# Nanobody substitutions against a Salibacterium post-transcriptional regulator

The surface this nanobody covers is largely helical, with a mixture of charged, polar and nonpolar side chains. It belongs to a post-transcriptional regulator from Salibacterium, and the sequence shown may be just one domain. All structures and binding outcomes here come from computation, not experiment.

Target sequence: MNAFKEQWIKYKIAEMRPEDILQYARVFGVPMMPEEAAVILHVVQTHSWSIDDASTHQPVFNAIQKNVSPETFQAVKQLYHQYMT

Starting nanobody: EVQLVESGGGLVQPGGSLRLSCAASGFTFRLYAMAWFRQAPGKEREGVSGIFPVIGDTYYADSVKGRFTISSDNAKNTVYLQMNSLRPEDTAVYYCARLKRSIGGVISPDDVDYWGKGTLVTVSS

In silico complex, binder last:
């Protein structure tokens, strides 16, 4: 069950474009530059992670943090805590 | 509409160099991963190199590492492939491609949503 749900989520992410990330950012009230959206999507698509293994999430956060503004990164962290923990 | 136009192909002697260019239009260039593919006669189209222009991450097939360099000029919406130390086996039609998604490894034709028309590179004595 969890492996099937994870495969579906990763399939959806693989079909996403940077414009989709910007749309989500607007829905959640996160001001985000187009370049930041592209980087976030790039990191999520290229890093190995598992939804149920929180230890796999930190390398993803580190890569995002290096490439977005502090304000964008704090918003990403807040969304993660709100919906993933 | 998305357009990708390659140039810079030609005839070169073994050991020589060529620089390919791909002018992109019709999309926000810097936000998409881009790649070069090649197809030799009788072979499948294969990924050569890729780049994600926002941060400059690059990928190279093992057969070209150390000889080819991919780069981009975001102001000109252009991707380049600098090909050095060319060999007869590098003879192929080279294609510029925009990728559907970022790939951290081997790039396959299934990852492409738009192809260029191709430019011929011939490496011969």
């Amino acid at each position: 069950m969890n492996a099937f749900k994870e495969q579906w989520i990763k399939y959806k992410i693989a079909e996403m474009r940077p414009e989709d990330i910007l749309q989500y950012a607007r829905v959640f009230g996160v001001p985000m530059m187009p370049e930041e959206a592209a980087v976030i999507l790039h990191v999520v698509q290229t890093h190995s992670w598992s939804i149920d293994d929180a230890s796999t999430h930190q390398p993803v956060f580190n890569a995002i943090q290096k490439n977005v503004s502090p304000e964008t990164f704090q918003a990403v962290k807040q969304l993660y805590h709100q919906y993933m923990t | 509409e998305v357009q990708l136009v390659e140039s810079g192909g030609g005839l070169v002697q073994p050991g020589g160099s060529l620089r390919l260019s791909c002018a992109a239009s019709g999309f926000t260039f810097r936000l998409y991963a881009m790649a070069w593919f090649r197809q030799a006669p009788g072979k499948e189209r294969e990924g050569v190199s890729g780049i994600f222009p926002v941060i400059g991450d690059t990928y190279y097939a093992d057969s070209v590492k150390g000889r080819f360099t991919i780069s981009s000029d975001n102001a000109k919406n252009t991707v380049y492939l600098q090909m050095n130390s060319l060999r007869p086996e590098d003879t192929a039609v080279y294609y510029c491609a925009r990728l559907k998604r970022s790939i951290g490894g081997v790039i396959s034709p299934d990852d492409v949503d738009y192809w260029g028309k191709g430019t011929l590179v011939t490496v011969s004595s």

Residues are numbered sequentially along each chain, without an antibody numbering scheme. Substitutions are always in the binder, and the residues they contact belong to the target. Each mutant is made from and compared with the running best, initially the starting nanobody.

1. Binder Arg30 in CDR1 packs against target Glu35 and forms a salt bridge with it. Ser102 in CDR3 rests on target His42, hydrogen-bonds to it and makes a backbone hydrogen bond to Gln45. What follows from Arg30 to Asn with Ser102 to Gln? The mutant ranks lower and has no reliable binding pose. Neutral Asn cannot keep the salt bridge, which may contribute.

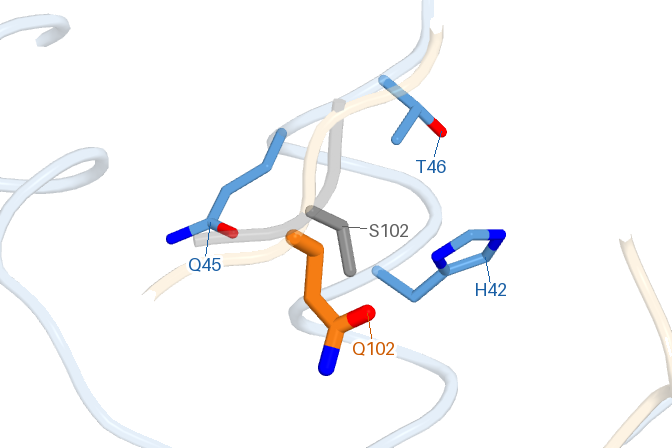
Ser102 to Gln near target His42, Gln45 and Thr46, with the old side chain gray, the new one orange and target residues blue. Only one of the repeated predictions is pictured each time, with dashes for its possible hydrogen bonds; the text counts only contacts that most of the models share.

2. In CDR3, Lys100 grazes target Met16, while Arg101 forms a salt bridge with Glu15. How do Lys100 to His and Arg101 to Asn fare? Predicted affinity falls, and the binder's placement becomes uncertain. Removing two positive charges near an acidic residue is a plausible cause.

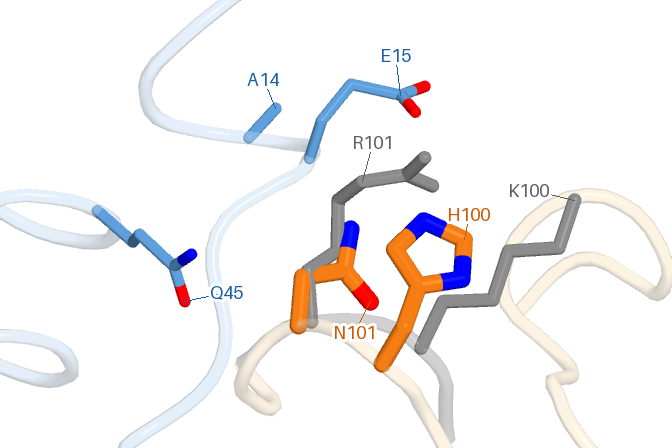
Arg101 to Asn and Lys100 to His, with target Ala14, Glu15 and Gln45.

3. Ser102 bonds to target His42 and Gln45, and Gly104 brushes Thr46. What is the effect of Ser102 to Arg with Gly104 to Ser? The pair is predicted to be severely damaging, leaving no dependable pose. Arg adds bulk and charge, while replacing Gly may restrict how the loop bends.

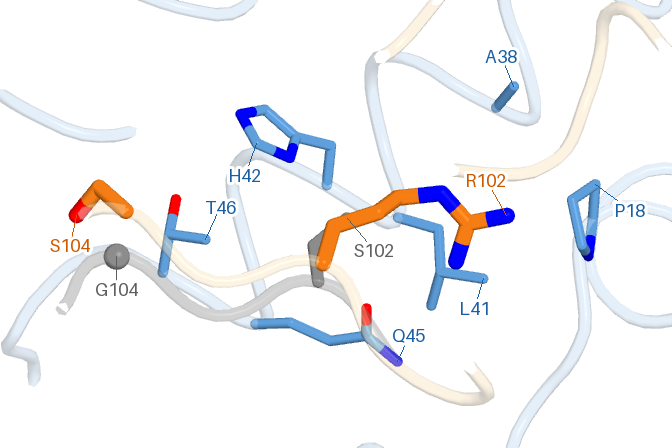
Ser102 to Arg and Gly104 to Ser, near target His42, Gln45 and Thr46.

4. Leu31 in CDR1 lies against target Pro18, Pro34, Glu35 and Ala38. In CDR2, Val54 meets Val39, and Ile55 skims Val39, His42 and Asn67. Where do Leu31 to Trp, Val54 to Met and Ile55 to Thr leave the design? It ranks far lower and cannot be placed with confidence. The larger side chains at 31 and 54 may crowd the helix beneath them.

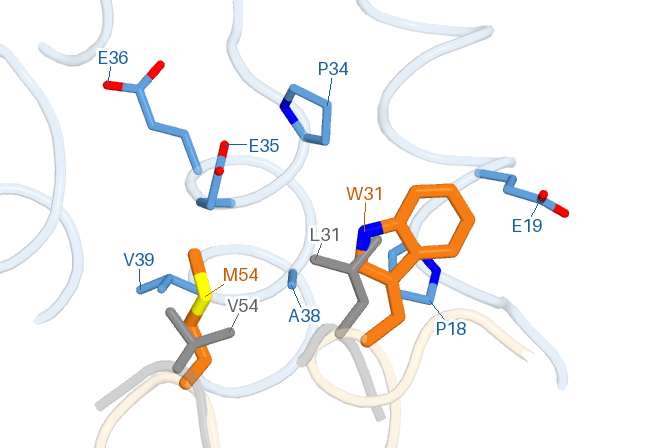
Leu31 to Trp and Val54 to Met, near target Pro34, Glu35, Ala38 and Val39.

5. Tyr59 in CDR2 has no consistent target contact, and Ile103 in CDR3 only grazes Thr46. What do Tyr59 to Phe and Ile103 to Arg do? Predicted affinity rises, and this mutant becomes the running best, carrying both substitutions forward. Phe59 still lacks a steady partner and Arg103 remains marginal, although binder Ile55 now packs against Asn67. The contacts at the substituted positions do not explain the gain.

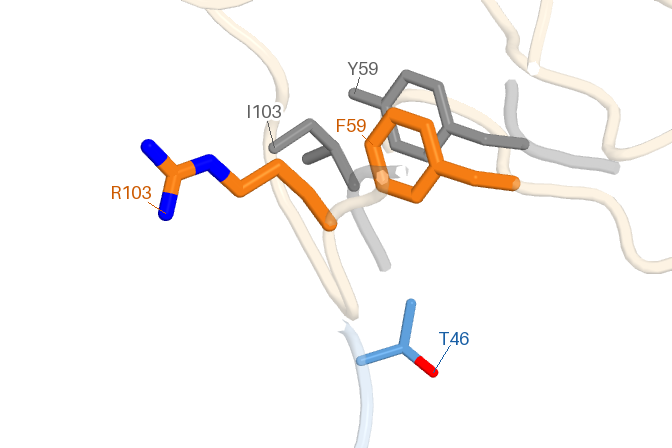
Ile103 to Arg and Tyr59 to Phe, with target Thr46.

6. Val54 sits against target Val39, and Ser102 retains its bonds to His42 and Gln45. How does a mutant with Val54 to Ala and Ser102 to Leu compare? It ranks lower, without a trustworthy pose. Ala has less reach and Leu has no hydroxyl, but whether either loss matters cannot be read from this pair.

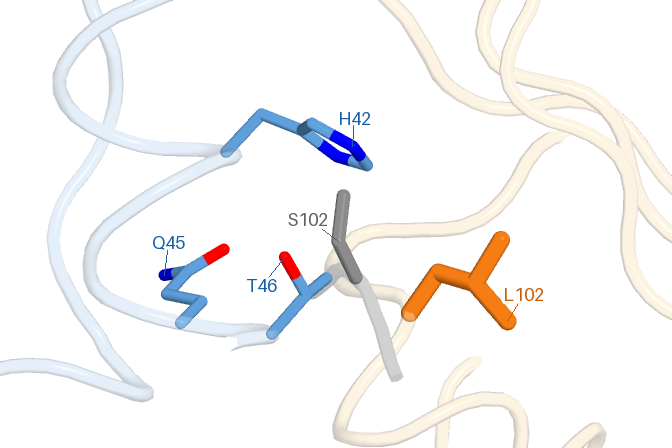
Ser102 to Leu beside target His42, Gln45 and Thr46.

7. Phe52 in CDR2 covers target Ala38, Val39 and His42, while Gly104 lies at the edge of Thr46. What happens with Phe52 to Tyr and Gly104 to Ile? Predicted affinity falls sharply, and no clear pose emerges. A hydroxyl may be costly to bury on this mostly nonpolar patch, or branched Ile may strain CDR3.

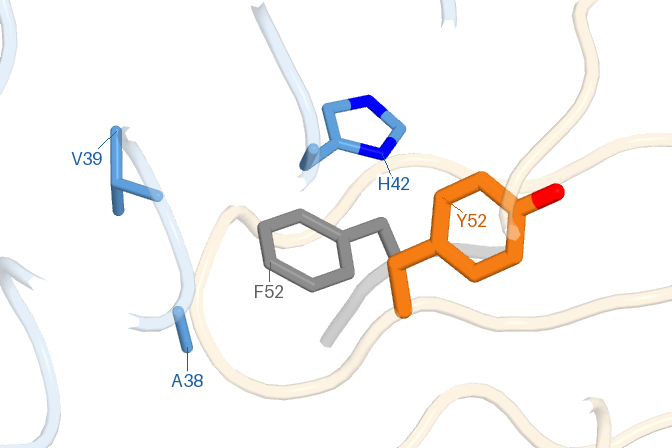
Phe52 to Tyr, with target Ala38, Val39 and His42.

8. Besides Phe52 on its patch, the running best has Ile55 against target Asn67, and Arg101 packed on Ala14 and hydrogen-bonded to its backbone. What comes of Phe52 to Tyr, Ile55 to Val and Arg101 to Tyr? The mutant ranks much lower, and its position on the target is unresolved. Val shortens the reach toward Asn67, and Tyr101 is probably a poor stand-in for a flexible, charged hydrogen-bond donor.

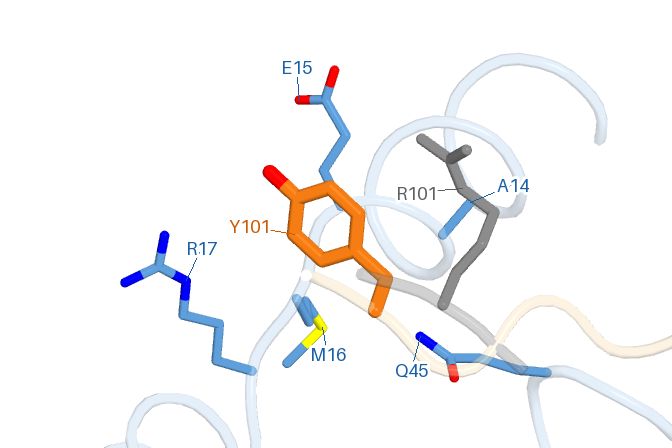
Arg101 to Tyr near target Ala14, Glu15 and Arg17.

9. Phe52 and Ser102 both contact target His42, and Gly104 lightly touches Thr46. How do Phe52 to Ile, Ser102 to His and Gly104 to Leu perform? Together they are predicted to be highly damaging, with no credible pose. Ile is nonpolar but lacks the flat ring of Phe, one possible cause among three changes.

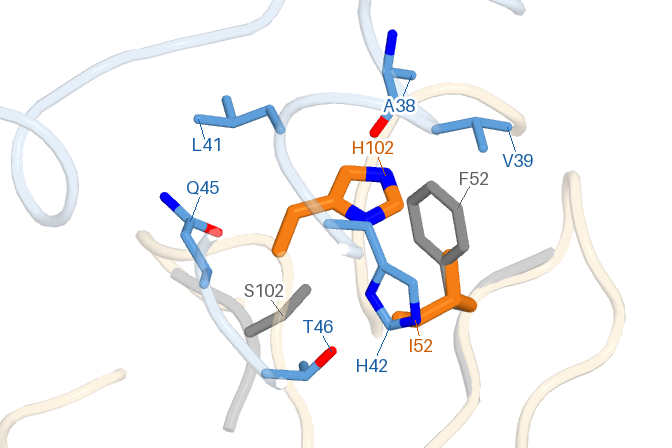
Ser102 to His and Phe52 to Ile, overlaid on the earlier pose near target Ala38, Val39 and His42.

10. Leu31 now rests on target Pro34, Glu35 and Ala38, Val54 on Val39, and Ile55 on Asn67. What results from Leu31 to Met, Val54 to Phe and Ile55 to Gln? There is a large fall in predicted affinity, and the docking is uncertain. Phe may be too large for position 54, and Gln makes position 55 polar.

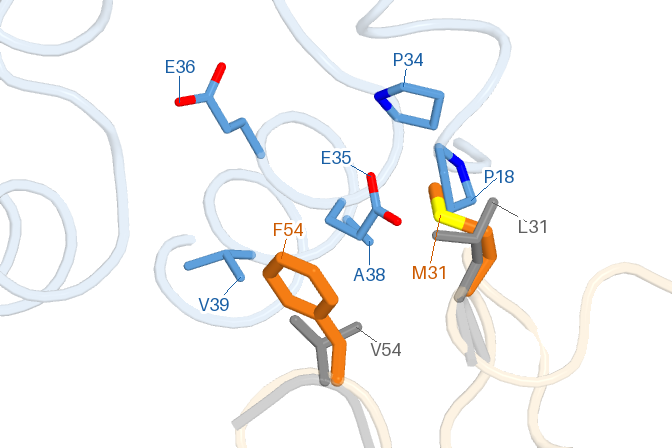
Leu31 to Met and Val54 to Phe, overlaid on the earlier pose near target Pro34, Glu35 and Val39.

11. Phe52 spans target Ala38, Val39 and His42, whereas Arg103 hardly reaches Thr46. How does the design respond to Phe52 to Leu and Arg103 to Lys? It ranks far lower and lacks a reliable pose. Lys preserves the charge at a marginal contact, so loss of the aromatic ring is the likelier cause, though it is not isolated.

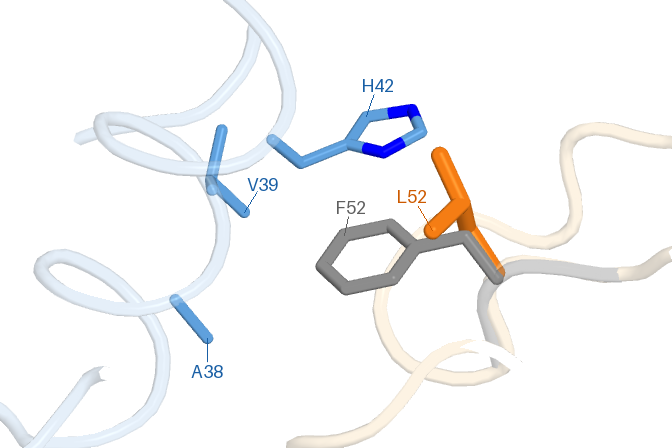
Phe52 to Leu, overlaid on the earlier pose with target Ala38, Val39 and His42.

12. Leu31 contacts target Pro34, Glu35 and Ala38, Ser102 bonds to His42 and Gln45, and Gly104 skims Thr46. What do Leu31 to Met, Ser102 to Asp and Gly104 to Leu bring? They are predicted to be damaging, and the pose is in doubt. Burying a negative charge at 102 or stiffening the loop at 104 could be responsible.

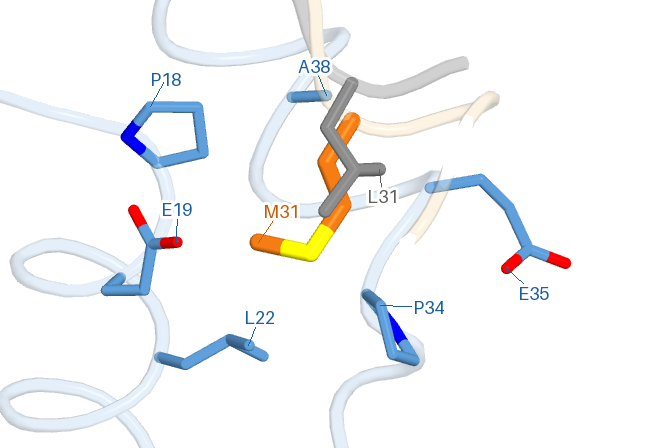
Leu31 to Met near target Pro34, Glu35 and Ala38.

13. Ile55 leans on target Asn67, and Gly104 makes only faint contact with Thr46. Where does a mutant with Ile55 to Leu and Gly104 to Thr stand? It ranks lower. Leu55 reaches both Val39 and Asn67, and Thr104 packs against Thr46, but the pose shifts and binder Val54 loses Val39. The new contacts apparently do not make up for the rearrangement.

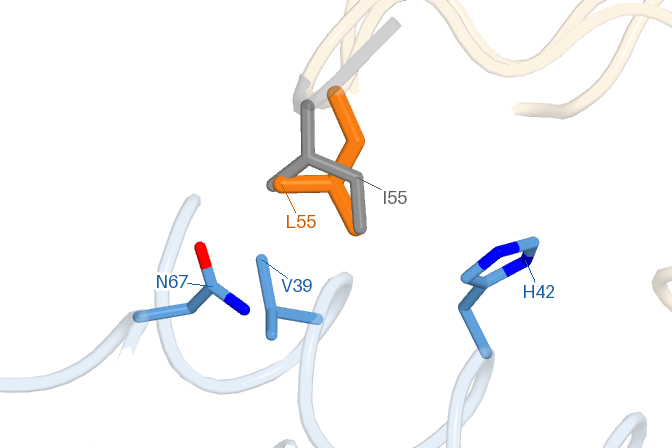
Ile55 to Leu, with target Val39, His42 and Asn67.

14. With Leu31 on target Pro34, Glu35 and Ala38, and Gly104 just brushing Thr46, what is the effect of Leu31 to Asn and Gly104 to Ser? Predicted affinity falls steeply, and no convincing pose remains. Asn is close to Leu in size, but its polar amide probably suits the proline and alanine surfaces less well.

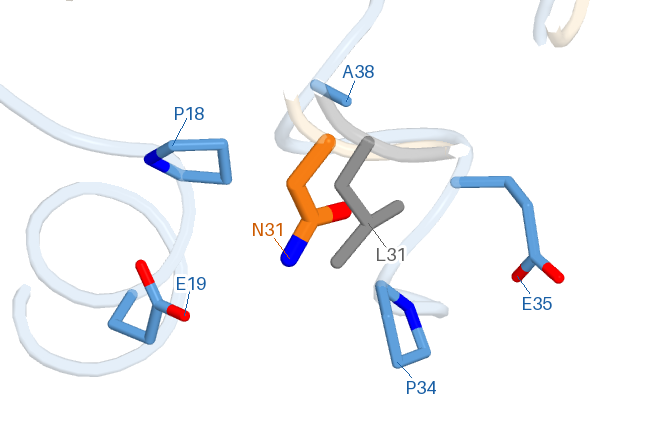
Leu31 to Asn, overlaid on the earlier pose near target Pro34, Glu35 and Ala38.

15. Phe52 and Ser102 share target His42, while Arg103 grazes Thr46. How do Phe52 to Tyr, Ser102 to Asp and Arg103 to Lys turn out? The mutant ranks much lower, with its binding mode undetermined. Tyr52 keeps appearing in large losses, which suggests an unwelcome hydroxyl, although it never comes alone.

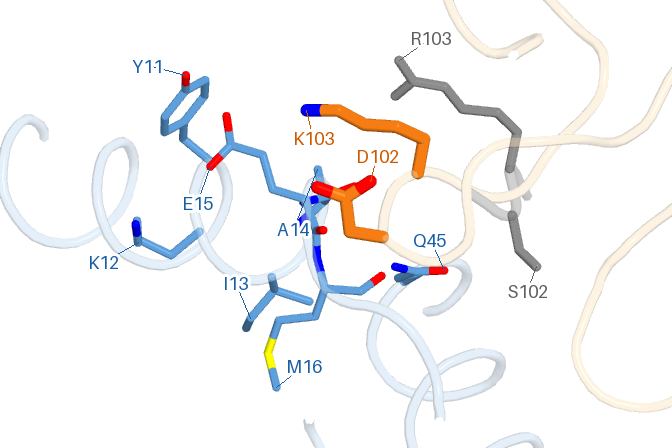
Ser102 to Asp and Arg103 to Lys, overlaid on the earlier pose near target Ala14, Glu15 and Gln45.

16. Leu31 and Phe52 together cover the target helix from Pro34 to His42. What follows from Leu31 to Val with Phe52 to Asn? The combination is predicted to be very damaging and yields no dependable placement. Both side chains shrink and one turns polar, probably leaving the helix poorly covered.

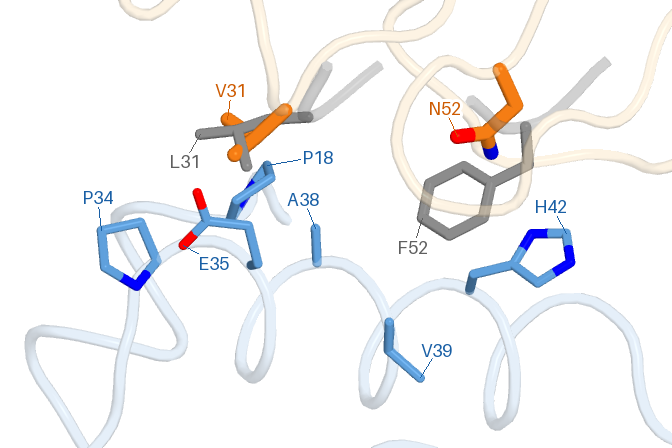
Leu31 to Val and Phe52 to Asn, near target Pro34, Ala38, Val39 and His42.

17. Leu31 meets target Pro34, Glu35 and Ala38. In CDR3, Arg98 lies near the likewise positive Arg17, and Gly104 borders Thr46. What do Leu31 to Phe, Arg98 to Tyr and Gly104 to Asp do? Predicted affinity falls a long way, and the pose is unreliable. Any relief from charge repulsion may be outweighed by bulk at 31 or the loss of Gly104.

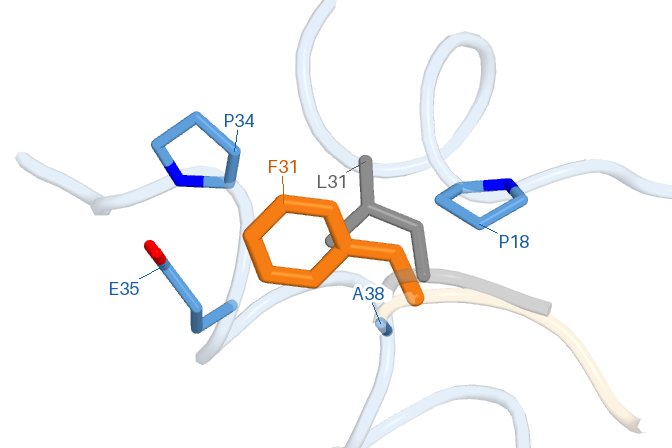
Leu31 to Phe, overlaid on the earlier pose near target Pro34, Glu35 and Ala38.

18. Val54 contacts target Val39, Ser102 bonds to His42 and Gln45, and Arg103 skims Thr46. How do Val54 to Ala, Ser102 to Leu and Arg103 to Ile fare? The mutant ranks far higher and becomes the running best, with all three carried forward. Ala54 packs against Glu35, Leu102 against Thr46, and the restored Ile103 against Ala14 and Gln45. Binder Ile55 gains Val39 and His42, and Phe59 gains His42. In CDR1, Leu31 loses Ala38, and Tyr32 loses Pro18 and its hydrogen bond to Glu19. Mutant 6 differs only in having Arg103, so Ile103 is decisive in this background, perhaps by letting the nonpolar residues of CDR3 settle onto the target together.

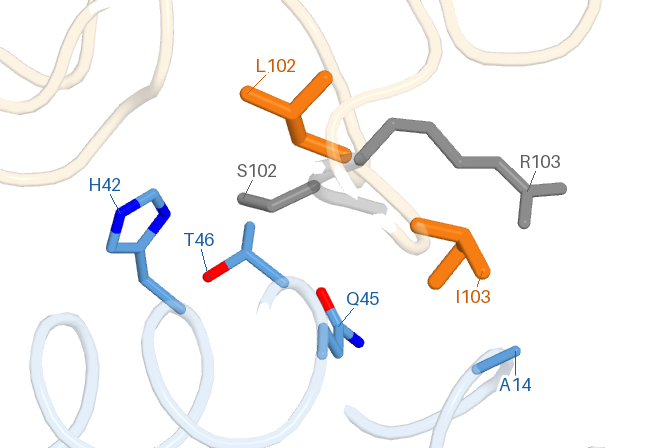
Ser102 to Leu and Arg103 to Ile, with target Ala14, His42, Gln45 and Thr46.

19. Phe52 covers target Ala38, Val39 and His42, and Asp57 in CDR2 hydrogen-bonds to His42. Arg101 packs on Ala14, bonds to its backbone and forms a salt bridge with Glu15. What comes of Phe52 to Gln, Asp57 to Tyr and Arg101 to Tyr? The mutant ranks far lower and cannot be docked with confidence. Disturbing aromatic packing, a hydrogen bond and a salt bridge at once probably explains this.

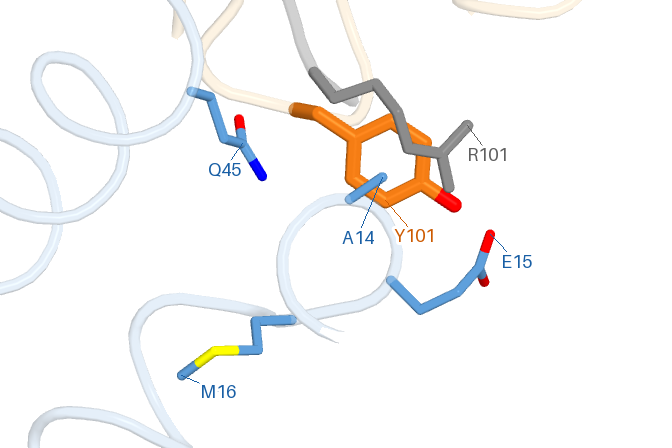
Arg101 to Tyr, overlaid on the earlier pose near target Ala14, Glu15 and Gln45.

The best design overall is mutant 18, which ranks far higher than the start and has a confidently predicted interface. Its net substitutions are Val54 to Ala, Tyr59 to Phe and Ser102 to Leu.

Final nanobody: EVQLVESGGGLVQPGGSLRLSCAASGFTFRLYAMAWFRQAPGKEREGVSGIFPAIGDTFYADSVKGRFTISSDNAKNTVYLQMNSLRPEDTAVYYCARLKRLIGGVISPDDVDYWGKGTLVTVSS

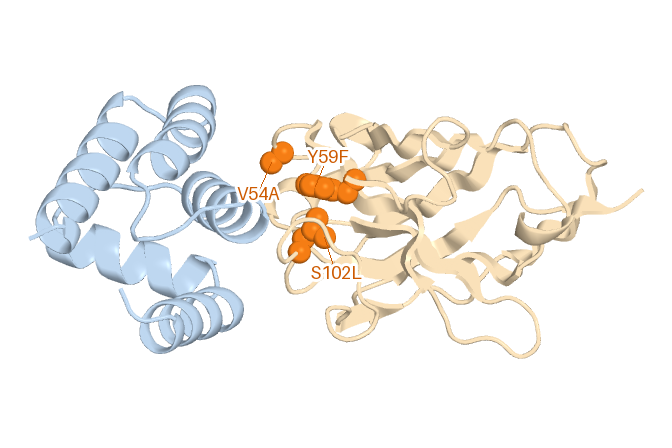
The final complex, with the target pale blue, the binder pale orange and side chains that differ from the start as orange spheres.

For this target, the predictions favor nonpolar packing flanked by two salt bridges. Binder Phe52 covers target Ala38, Val39 and His42, supported by Leu31 on Pro34 and Glu35, a small Ala54 on Glu35, Ile55 on Val39, His42 and Asn67, and Phe59 on His42 and Thr46. Arg30 and Arg101 supply positive charge for target Glu35 and Glu15, while Asp57 hydrogen-bonds to His42.

In CDR3, the predictions favor Leu102 and Ile103 together against target Thr46, Ala14 and Gln45, followed by Gly104, which makes a backbone-to-backbone hydrogen bond with Gln45. They disfavor replacing Leu31, Phe52, Arg101 or Gly104, adding bulk at 54, putting charge at 102, and combining Ala54 and Leu102 with Arg103. Since every mutant carries several substitutions, most of these preferences are inferred from recurring patterns.